Scientist: The target is bacterial methylenetetrahydrofolate reductase.

Target sequence: AAGMSYFITQPVYSKEKIKEVYEATKHLDIPLFIGIMPIASYNNSLFLHNEVPGIKMSEDVLNQFKAVKDDKEKTKELSLRLSKELIDTVHEYFNGLYLITPFQRIDYSLELAAYSKAITQNKEAIS

Starting minibinder: MTLVVLIRFDDRYVLISLPSPDEDRLEEVAERIVERFKDFEVAPAISPDGDPEDAIRSAFRRLIN

Predicted structure:
């Protein structure tokens, strides 16, 4: 009962990274939970890119957040859209999803969990 | 402190983490998540020291039995 082994990853920010993790771990037959932490702001994307070892953002991602940095609603929409795109790829390769809540913004994690539910239960959109 | 909630959707597992110093808020959030996904297997756990590993193990034990 209490002997289950699993692995949790750092947040991923590209489909290429998710595929890389899959290729590196597919032989292990161990449950993996792939980390997704929505980017909360342009400043947050810069911090992740520049200061967190092992995490890099593409220029395209940085530029998209820069373009909406003064609009909180559009920043949230962008963050959730990019996170949902990553979740699509996670679910192609893994059965575990780890949703890390940024800055106590639980509504981000709730929406992403609801998205995972929706795409697991026959592709119907539930929001 | 860190709230961890493990949710099962058919053959997939979703793990949510929320760090906060406010235990009352974490309890309220846990109740919200449990209600939001009440038709599914949901296991919340709170780690007092902020390390999610113990809370994750506790959630797995409760969910899987």
């Amino acid at each position: 009962a209490a002997g289950m082994s699993y692995f949790i990853t750092q947040p991923v920010y590209s489909k290429e990274k998710i595929k890389e993790v899959y290729e590196a771990t597919k032989h292990l037959d161990i449950p993996l939970f792939i980390g997704i932490m929505p980017i909360a702001s342009y400043n947050n994307s810069l911090f992740l890119h520049n200061e967190v070892p092992g995490i890099k953002m593409s220029e395209d991602v940085l530029n998209q957040f820069k373009a909406v940095k003064d609009d909180k609603e559009k920043t949230k929409e962008l963050s959730l859209r990019l996170s949902k795109e990553l979740i699509d790829t996670v679910h192609e390769y893994f059965n575990g999803l780890y949703l890390i809540t940024p800055f106590q913004r639980i509504d981000y994690s709730l929406e992403l969990a609801a998205y995972s539910k929706a795409i697991t239960q026959n592709k119907e959109a539930i929001s | 402190m860190t709230l961890v909630v493990l949710i099962r959707f058919d053959d997939r597992y979703v793990l949510i983490s929320l760090p906060s110093p406010d235990e009352d808020r974490l309890e309220e959030v846990a109740e919200r998540i449990v209600e939001r996904f009440k038709d599914f297997e949901v296991a919340p756990a709170i780690s007092p020291d902020g390390d999610p590993e113990d809370a994750i193990r506790s959630a797995f034990r409760r969910l899987i039995n």

All structures and effects on binding here are computed predictions, not measurements.

Is Tyr13Leu/Arg36Ala/Phe60Ile in the binder likely to hurt the interaction?

Colleague: No, predicted binding stays about the same, so the starting design remains the reference. Leu13, in the binder's second strand, keeps the tyrosine's contact with target Phe33 and its backbone hydrogen bonds to target Asn95 and Leu97, which need no ring. Arg36 was only grazing the target. Ile60, in the second helix, loses target Met4 but retains Tyr6 and Phe33.

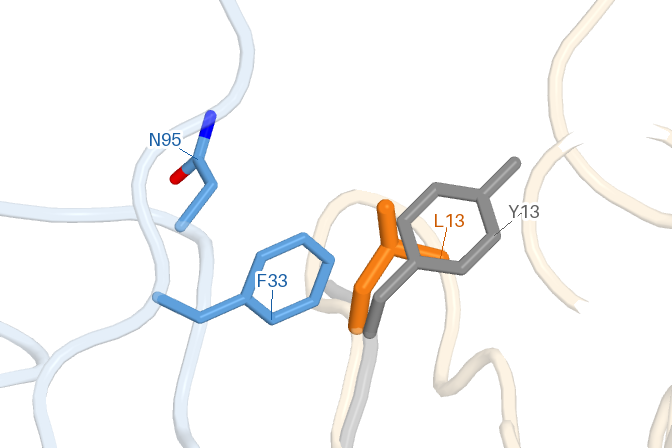
Tyr13Leu near target Phe33 and Asn95, with the old side chain gray, the new one orange and target residues blue. These views use one predicted model apiece and draw its polar contacts as dashes; the discussion ignores those that don't recur across predictions.

Scientist: Is Arg12Ala/Ser17Leu/Arg25Leu/Arg32Leu better, worse or the same?

Colleague: Worse, by prediction. Binder Ser17 hydrogen-bonds to target Tyr98 and pairs its backbone with Leu99 and Thr101; leucine keeps only a nonpolar contact with Tyr98. Ala12 loses arginine's hydrogen bonds to target His91 and Thr120, and Leu25 loses those to target Gln104. Arg32 had little contact. Stripping out these polar links probably explains the decline.

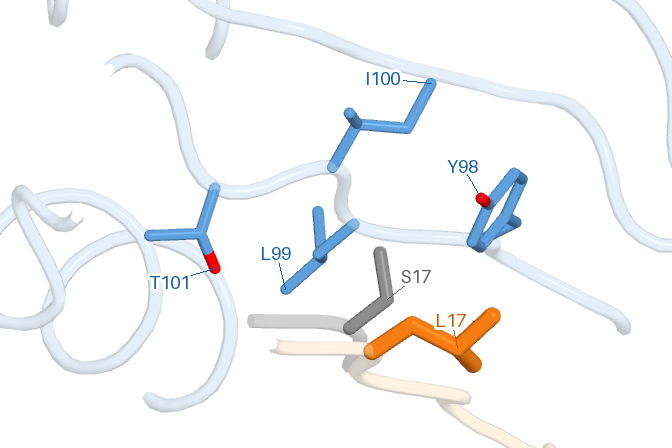
Ser17Leu beside target Tyr98, Leu99, Ile100 and Thr101.

Scientist: If Asp11Arg/Tyr13Glu/Ile16Thr/Pro21Phe were the only difference, would binding remain the same?

Colleague: No, it is predicted to fall sharply, with no reliable binding arrangement. Binder loop positions 11 and 21 are peripheral, but Tyr13 and Ile16 rest against target Phe33 and Leu99. Charged or polar replacements may suit those greasy partners poorly.

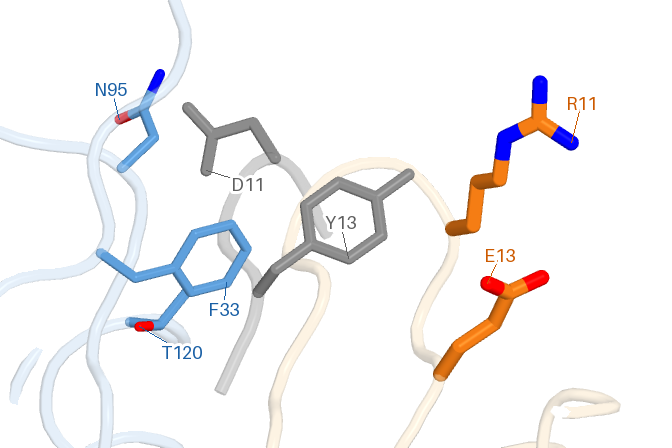
Tyr13Glu and Asp11Arg laid onto the reference pose, with target Phe33, Asn95 and Thr120.

Scientist: Rank Phe9Trp/Pro21Ile/Glu53Ala against the reference.

Colleague: The reference is predicted to bind more strongly. Phe9, in the binder's first strand, lies against Ser116, Lys117 and Thr120 on a target helix. Tryptophan keeps the first two and hydrogen-bonds to Thr120, while binder Arg12 loses its own bond to that threonine. The larger ring may disturb this corner; the other swaps involve only marginal contacts.

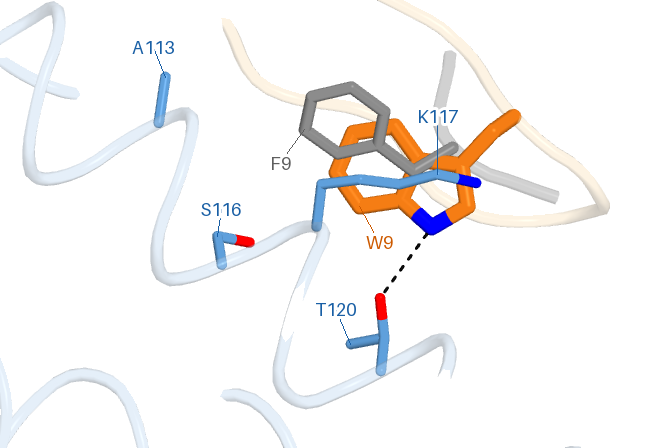
Phe9Trp with target Ala113, Ser116, Lys117 and Thr120.

Scientist: What impact does Asp11His/Arg12Asn/Phe60Arg have?

Colleague: Predicted binding strength is essentially unaffected. Binder Asn12 still touches target His91 and hydrogen-bonds to Thr120, so arginine's length and charge seem dispensable. His11 stays at the fringe. Arg60 gives up target Phe33 but lies along Met4 and Tyr6, hydrogen-bonding to the Met4 backbone.

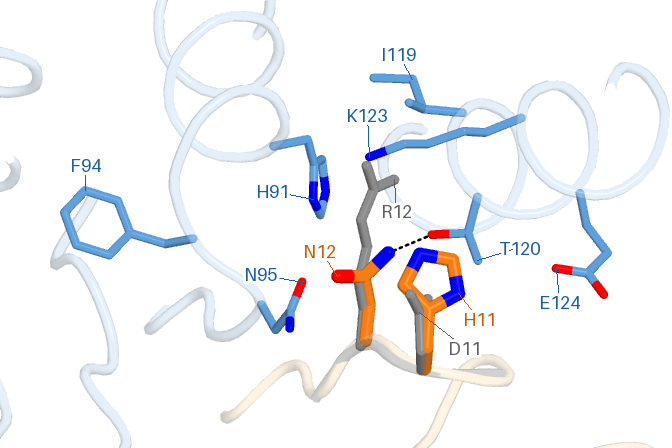
Arg12Asn and Asp11His near target His91, Asn95, Thr120 and Glu124.

Scientist: Would Arg12Ser/Tyr13Gln/Arg25Met/Ile56Met strengthen the grip?

Colleague: No, modelled binding stays roughly where it was. Even serine at binder position 12 keeps the hydrogen bond to target Thr120, and Gln13 preserves the Phe33 contact and strand pairing, so an uncharged polar residue can fit there. Met25 loses the bonds to target Gln104, while Met56 adds target Ile8 to its Tyr6 contact.

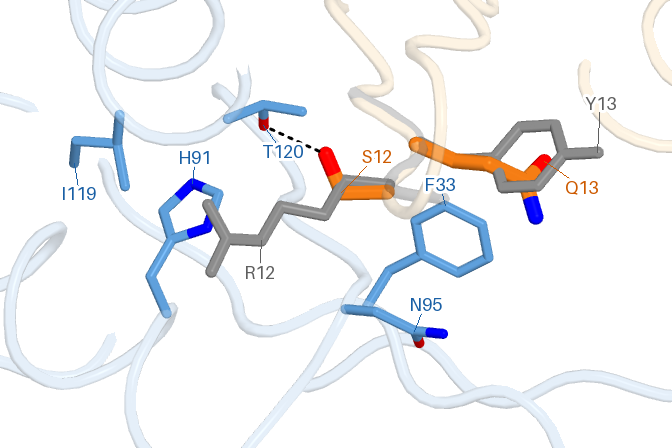
Arg12Ser and Tyr13Gln with target Phe33, His91, Asn95 and Thr120.

Scientist: Is Leu15Asp/Arg25Ser/Arg36Val likely to hurt?

Colleague: Yes, severely by prediction, and no credible complex emerges. Binder Leu15 sits in the middle of the paired strand, against target Phe33 and Tyr98. Burying a carboxylate there would be costly. It is the likeliest cause, since Arg25 and Arg36 have each been replaced in candidates that held level.

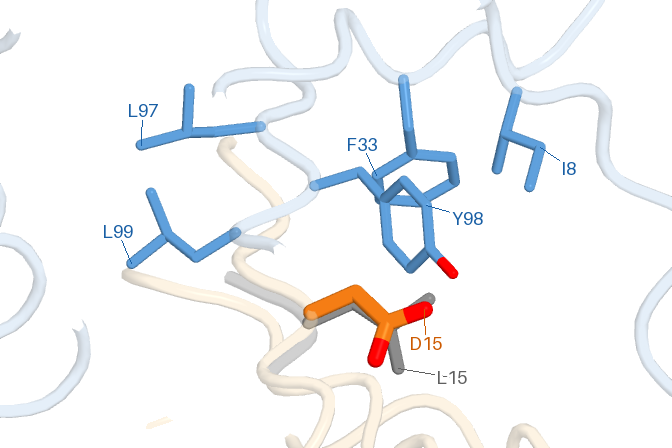
Leu15Asp with target Ile8, Phe33, Leu97, Tyr98 and Leu99.

Scientist: How does Arg12Gln/Leu15Ile/Phe37Ala/Arg61Ala compare?

Colleague: It is predicted to be far worse. Binder Gln12 hydrogen-bonds to target His91 and Asn95, Ile15 keeps leucine's partners, and Arg61 was peripheral. The clearest loss is at loop residue Phe37, whose ring covered target Ala113, Ala114 and Lys117. Alanine leaves that patch bare, a plausible cause, though binder Arg25 also loses its bonds to target Gln104.

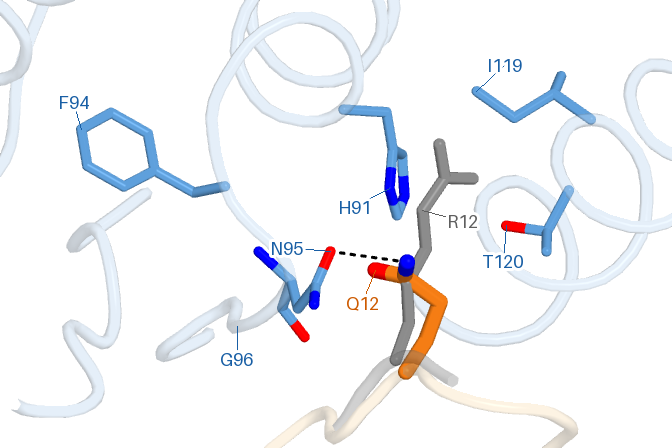
Arg12Gln near target His91, Asn95 and Thr120.

Scientist: With only Tyr13Leu/Leu18Met/Val29Ala/Ile64Phe changed, would binding remain the same?

Colleague: No, it is predicted to increase, and this candidate becomes the reference. Binder Met18 keeps target Thr101 and Gln104 and also reaches Ile106, which the smaller Ala29 still touches. Binder Ser20 gains a hydrogen bond to target Gln104, and Arg32 settles against target Leu110. Leu13 retains its contacts, and Phe64 makes no lasting ones. The fit around Ile106 may be snugger, but no swap can be credited alone.

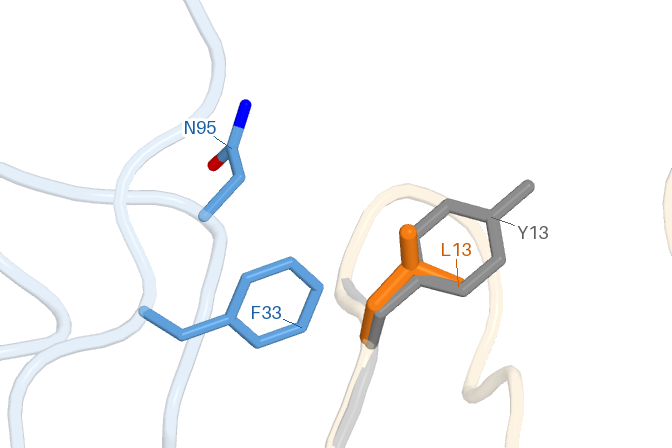
Tyr13Leu beside target Phe33 and Asn95.

Scientist: Which binds more strongly, Val14Leu/Ile16Arg/Pro21Ser or the reference?

Colleague: The reference, by a wide predicted margin; the candidate has no dependable docking position. Binder Val14 touches target Leu97 and Leu99, and Ile16 touches Leu99. Both are beta-branched, which suits a strand. The swaps remove that branching, and arginine brings charge to a hydrophobic surface, either of which could matter more than the outlying Pro21.

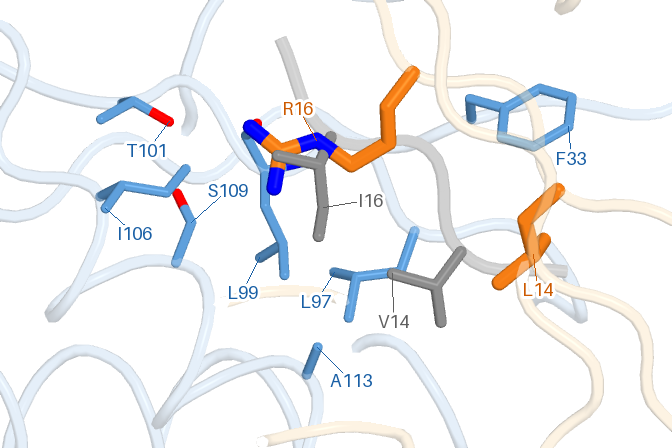
Ile16Arg and Val14Leu laid onto the reference pose, with target Leu97, Leu99, Ser109 and Ala113.

Scientist: What does Ala29Met/Phe37Trp/Phe40Trp do to binding?

Colleague: The prediction shows little change. Binder Trp37 shifts from target Ala113, Ala114 and Lys117 to Leu110, while Trp40 covers Ala114 as well as Lys117. Large rings still shield this target helix, which may explain the tolerance. Met29 keeps the contact with target Ile106.

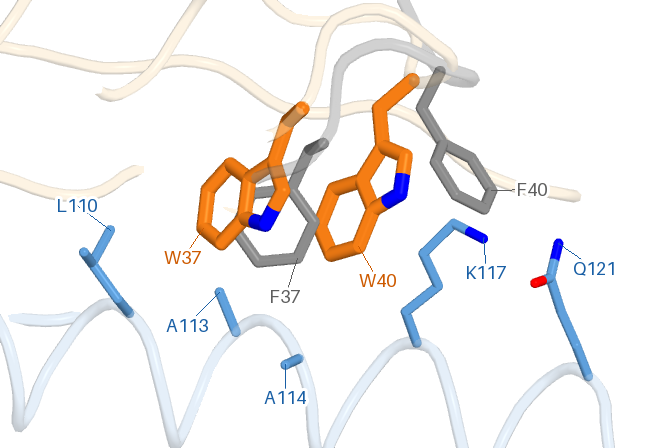
Phe37Trp and Phe40Trp with target Leu110, Ala113, Ala114 and Lys117.

Scientist: Would Phe9Leu/Pro21Gly/Arg57Glu tighten the hold?

Colleague: No, it is expected to stay about level. Binder Leu9 loses target Thr120 but keeps Ser116 and Lys117, suggesting that a nonpolar side chain without a ring can serve. Pro21 and Arg57 only skimmed the target, and their replacements do no more.

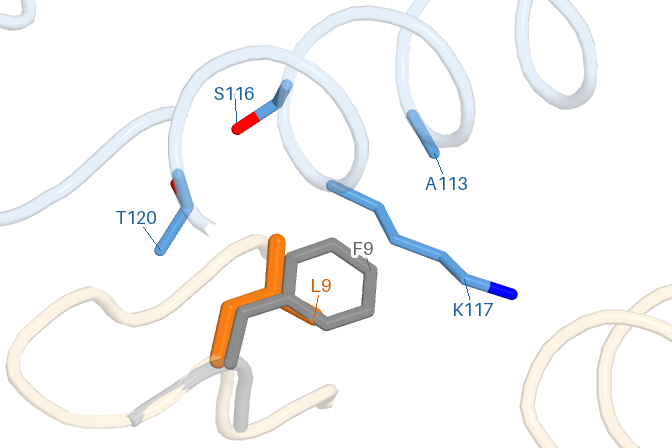
Phe9Leu against target Ala113, Ser116, Lys117 and Thr120.

Scientist: Is Leu6Trp/Phe9Ser/Arg36Phe/Phe37Thr likely to harm the interaction?

Colleague: Yes, the predicted loss is large. Binder Ser9 and Thr37 both lose hold of the target helix from Ala113 to Thr120, probably because they are too small and polar to cover it. Trp6 still meets target Phe33, and Phe36 touches target Leu110 and Ala114, but these apparently cannot compensate.

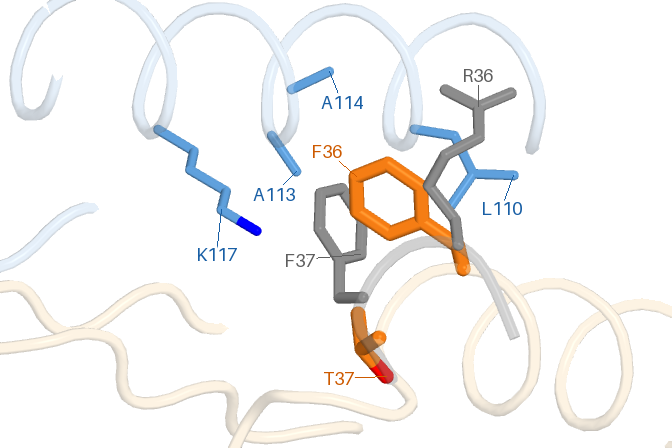
Arg36Phe and Phe37Thr near target Leu110, Ala113, Ala114 and Lys117.

Scientist: Is Phe9Pro/Leu13Ile/Phe40Ile/Phe60Met better, worse or the same?

Colleague: Much worse in the prediction, which finds no trustworthy complex. Proline removes the ring facing target Ser116, Lys117 and Thr120, and lacks the backbone NH used in strand pairing, so it may distort the binder. The other swaps stay hydrophobic and look milder, though their share is unknown.

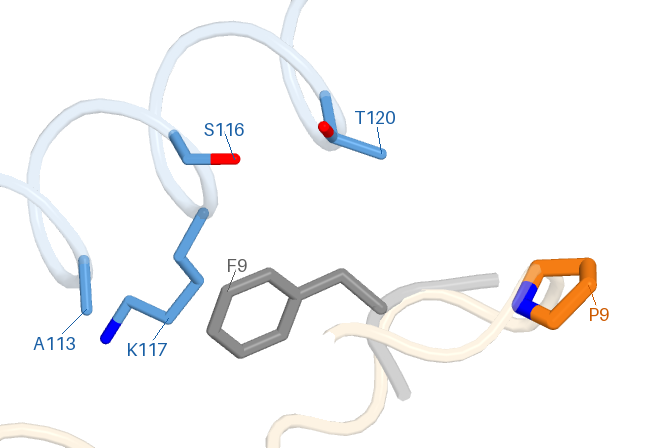
Phe9Pro laid onto the reference pose, with target Ala113, Ser116, Lys117 and Thr120.

Scientist: If Arg12Tyr/Leu13Ala/Leu15Gln/Ser20Arg were the only difference, would binding hold steady?

Colleague: No, a steep drop is predicted. Binder Tyr12 lies against target His91 and Asn95 through Leu97 but loses arginine's hydrogen bonds. Arg20 keeps only a backbone bond to target Gln104. Ala13 and Gln15 preserve strand pairing, yet offer less hydrophobic surface to target Phe33, and Gln15 puts an amide beside Tyr98. All could contribute.

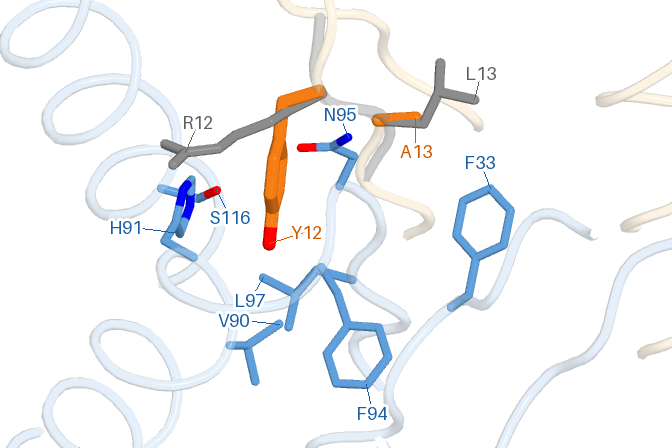
Arg12Tyr and Leu13Ala with target Phe33, His91, Asn95 and Leu97.

Scientist: Rank Phe9Leu/Glu23Arg/Arg36Glu/Glu53Arg against the reference.

Colleague: They look equivalent in the prediction. Binder Leu9 again keeps target Ser116 and Lys117. Glu36, in the first helix, retains target Leu110 and forms a salt bridge with Lys117, without a net gain for the candidate. The charge reversals at 23 and 53 have little or no contact with the target.

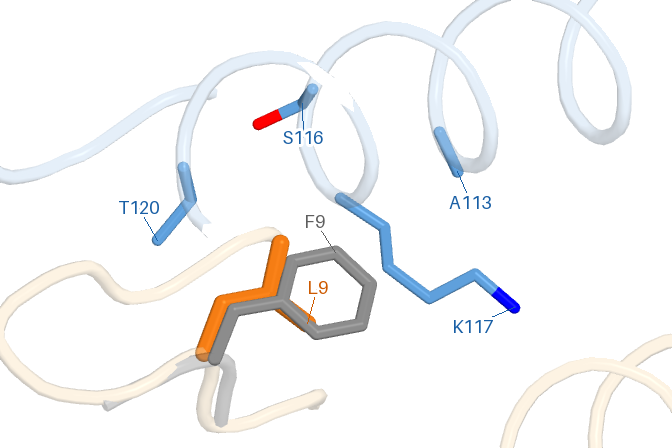
Phe9Leu with target Ala113, Ser116, Lys117 and Thr120.

Scientist: What is the impact of Arg36Ala/Phe40Ser/Glu41Pro/Phe60Ile?

Colleague: Computed binding is about unchanged. Binder Ala36 and Ser40 mostly withdraw from target Leu110 and Lys117, Ile60 keeps target Tyr6 but loses Phe33, and Pro41 stays clear of the interface. These contacts seem secondary, perhaps because binder Phe9 and Phe37 still cover the target helix.

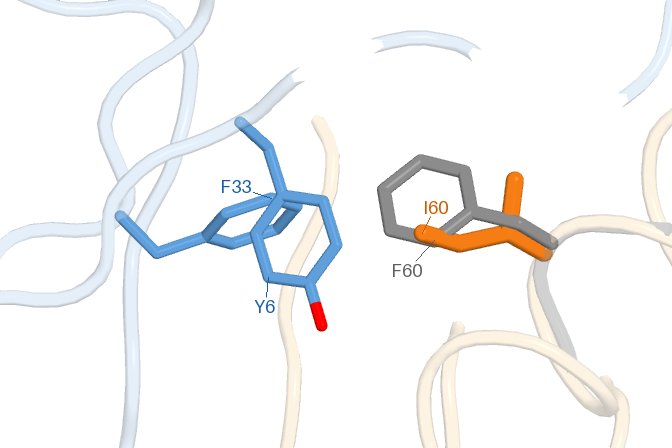
Phe60Ile beside target Tyr6 and Phe33.

Scientist: Would Phe9Tyr/Ile16Met/Arg57Asp strengthen the grip?

Colleague: No, it is predicted to weaken greatly. Binder Tyr9 adds hydrogen bonds to target Ser116 and the Lys117 backbone, Met16 reaches beyond target Leu99 to Ser109 and Ala113, and Asp57 remains marginal. The contacts do not explain the drop. Burying a hydroxyl or losing isoleucine's branched shape might cost more than the new contacts return.

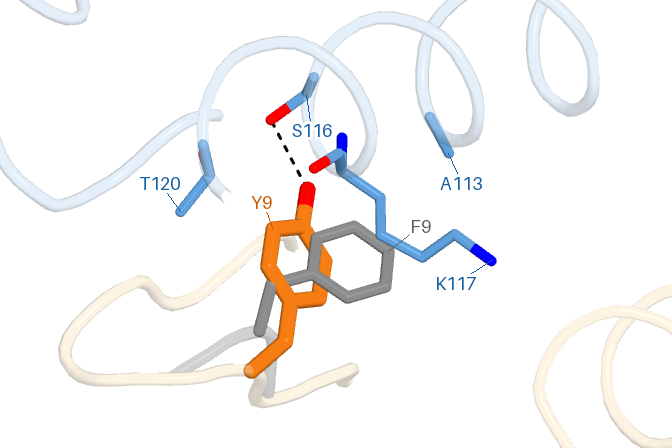
Phe9Tyr near target Ala113, Ser116, Lys117 and Thr120.

Scientist: Is Val34Arg/Phe60Ile/Leu63Met likely to hurt?

Colleague: No, it is predicted to help, and it becomes the reference. Binder Ile60 trades target Phe33 for Met4 while keeping Tyr6. Elsewhere, binder Phe9 gains target Ala113 and Ile56 gains target Ile8, while Leu6 leaves Phe33. Helix positions 34 and 63 have no lasting target contact before or after. Phe60Ile also appeared in candidates that held level, so the gain may reflect a subtle repacking by the combination.

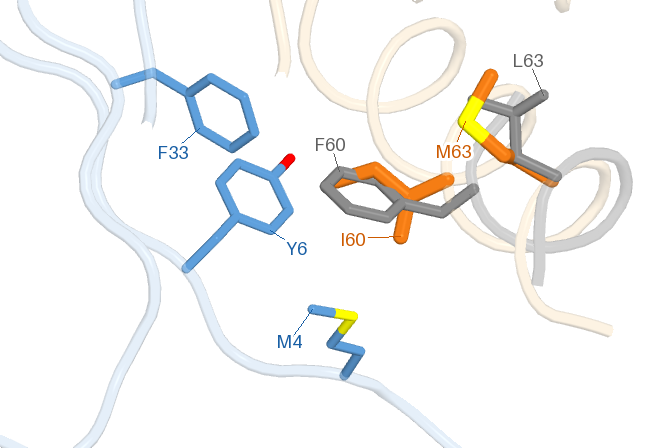
Phe60Ile and Leu63Met with target Met4, Tyr6 and Phe33.

Scientist: Which design is best overall, and what does this target want?

Colleague: That last candidate, which carries Tyr13Leu/Leu18Met/Val29Ala/Val34Arg/Phe60Ile/Leu63Met/Ile64Phe. It is predicted to bind better than the start, with a confidently modelled interface.

Final sequence: MTLVVLIRFDDRLVLISMPSPDEDRLEEAAERIRERFKDFEVAPAISPDGDPEDAIRSAIRRMFN

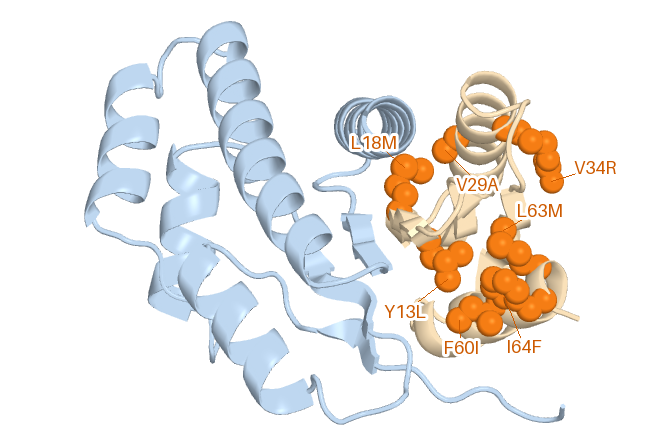
The final complex, with the target pale blue, the binder pale orange and side chains that differ from the start as orange spheres.

Colleague: The predictions favor a binder strand, residues 13 to 17, paired backbone to backbone with target Asn95 through Thr101. They favor keeping Val14, Leu15 and Ile16 against target Phe33, Leu97, Tyr98 and Leu99, and Ser17 hydrogen-bonded to Tyr98. Every candidate altering those residues fares worse, although always with other swaps present.

Against the target helix, they favor phenylalanine or leucine at binder position 9, a large aromatic at 37, and a side chain at 12 that hydrogen-bonds to target Thr120. Binder Met18 with Ala29 suits target Ile106, and isoleucines at 56 and 60 suit target Met4, Tyr6 and Ile8. Binder positions 13, 36, 40 and 60 allow more variety.

They disfavor charge in the strand's hydrophobic center, small residues at 9 or 37, and proline or polar rings at 9. Extra hydrogen bonds or salt bridges do not by themselves signal stronger predicted binding.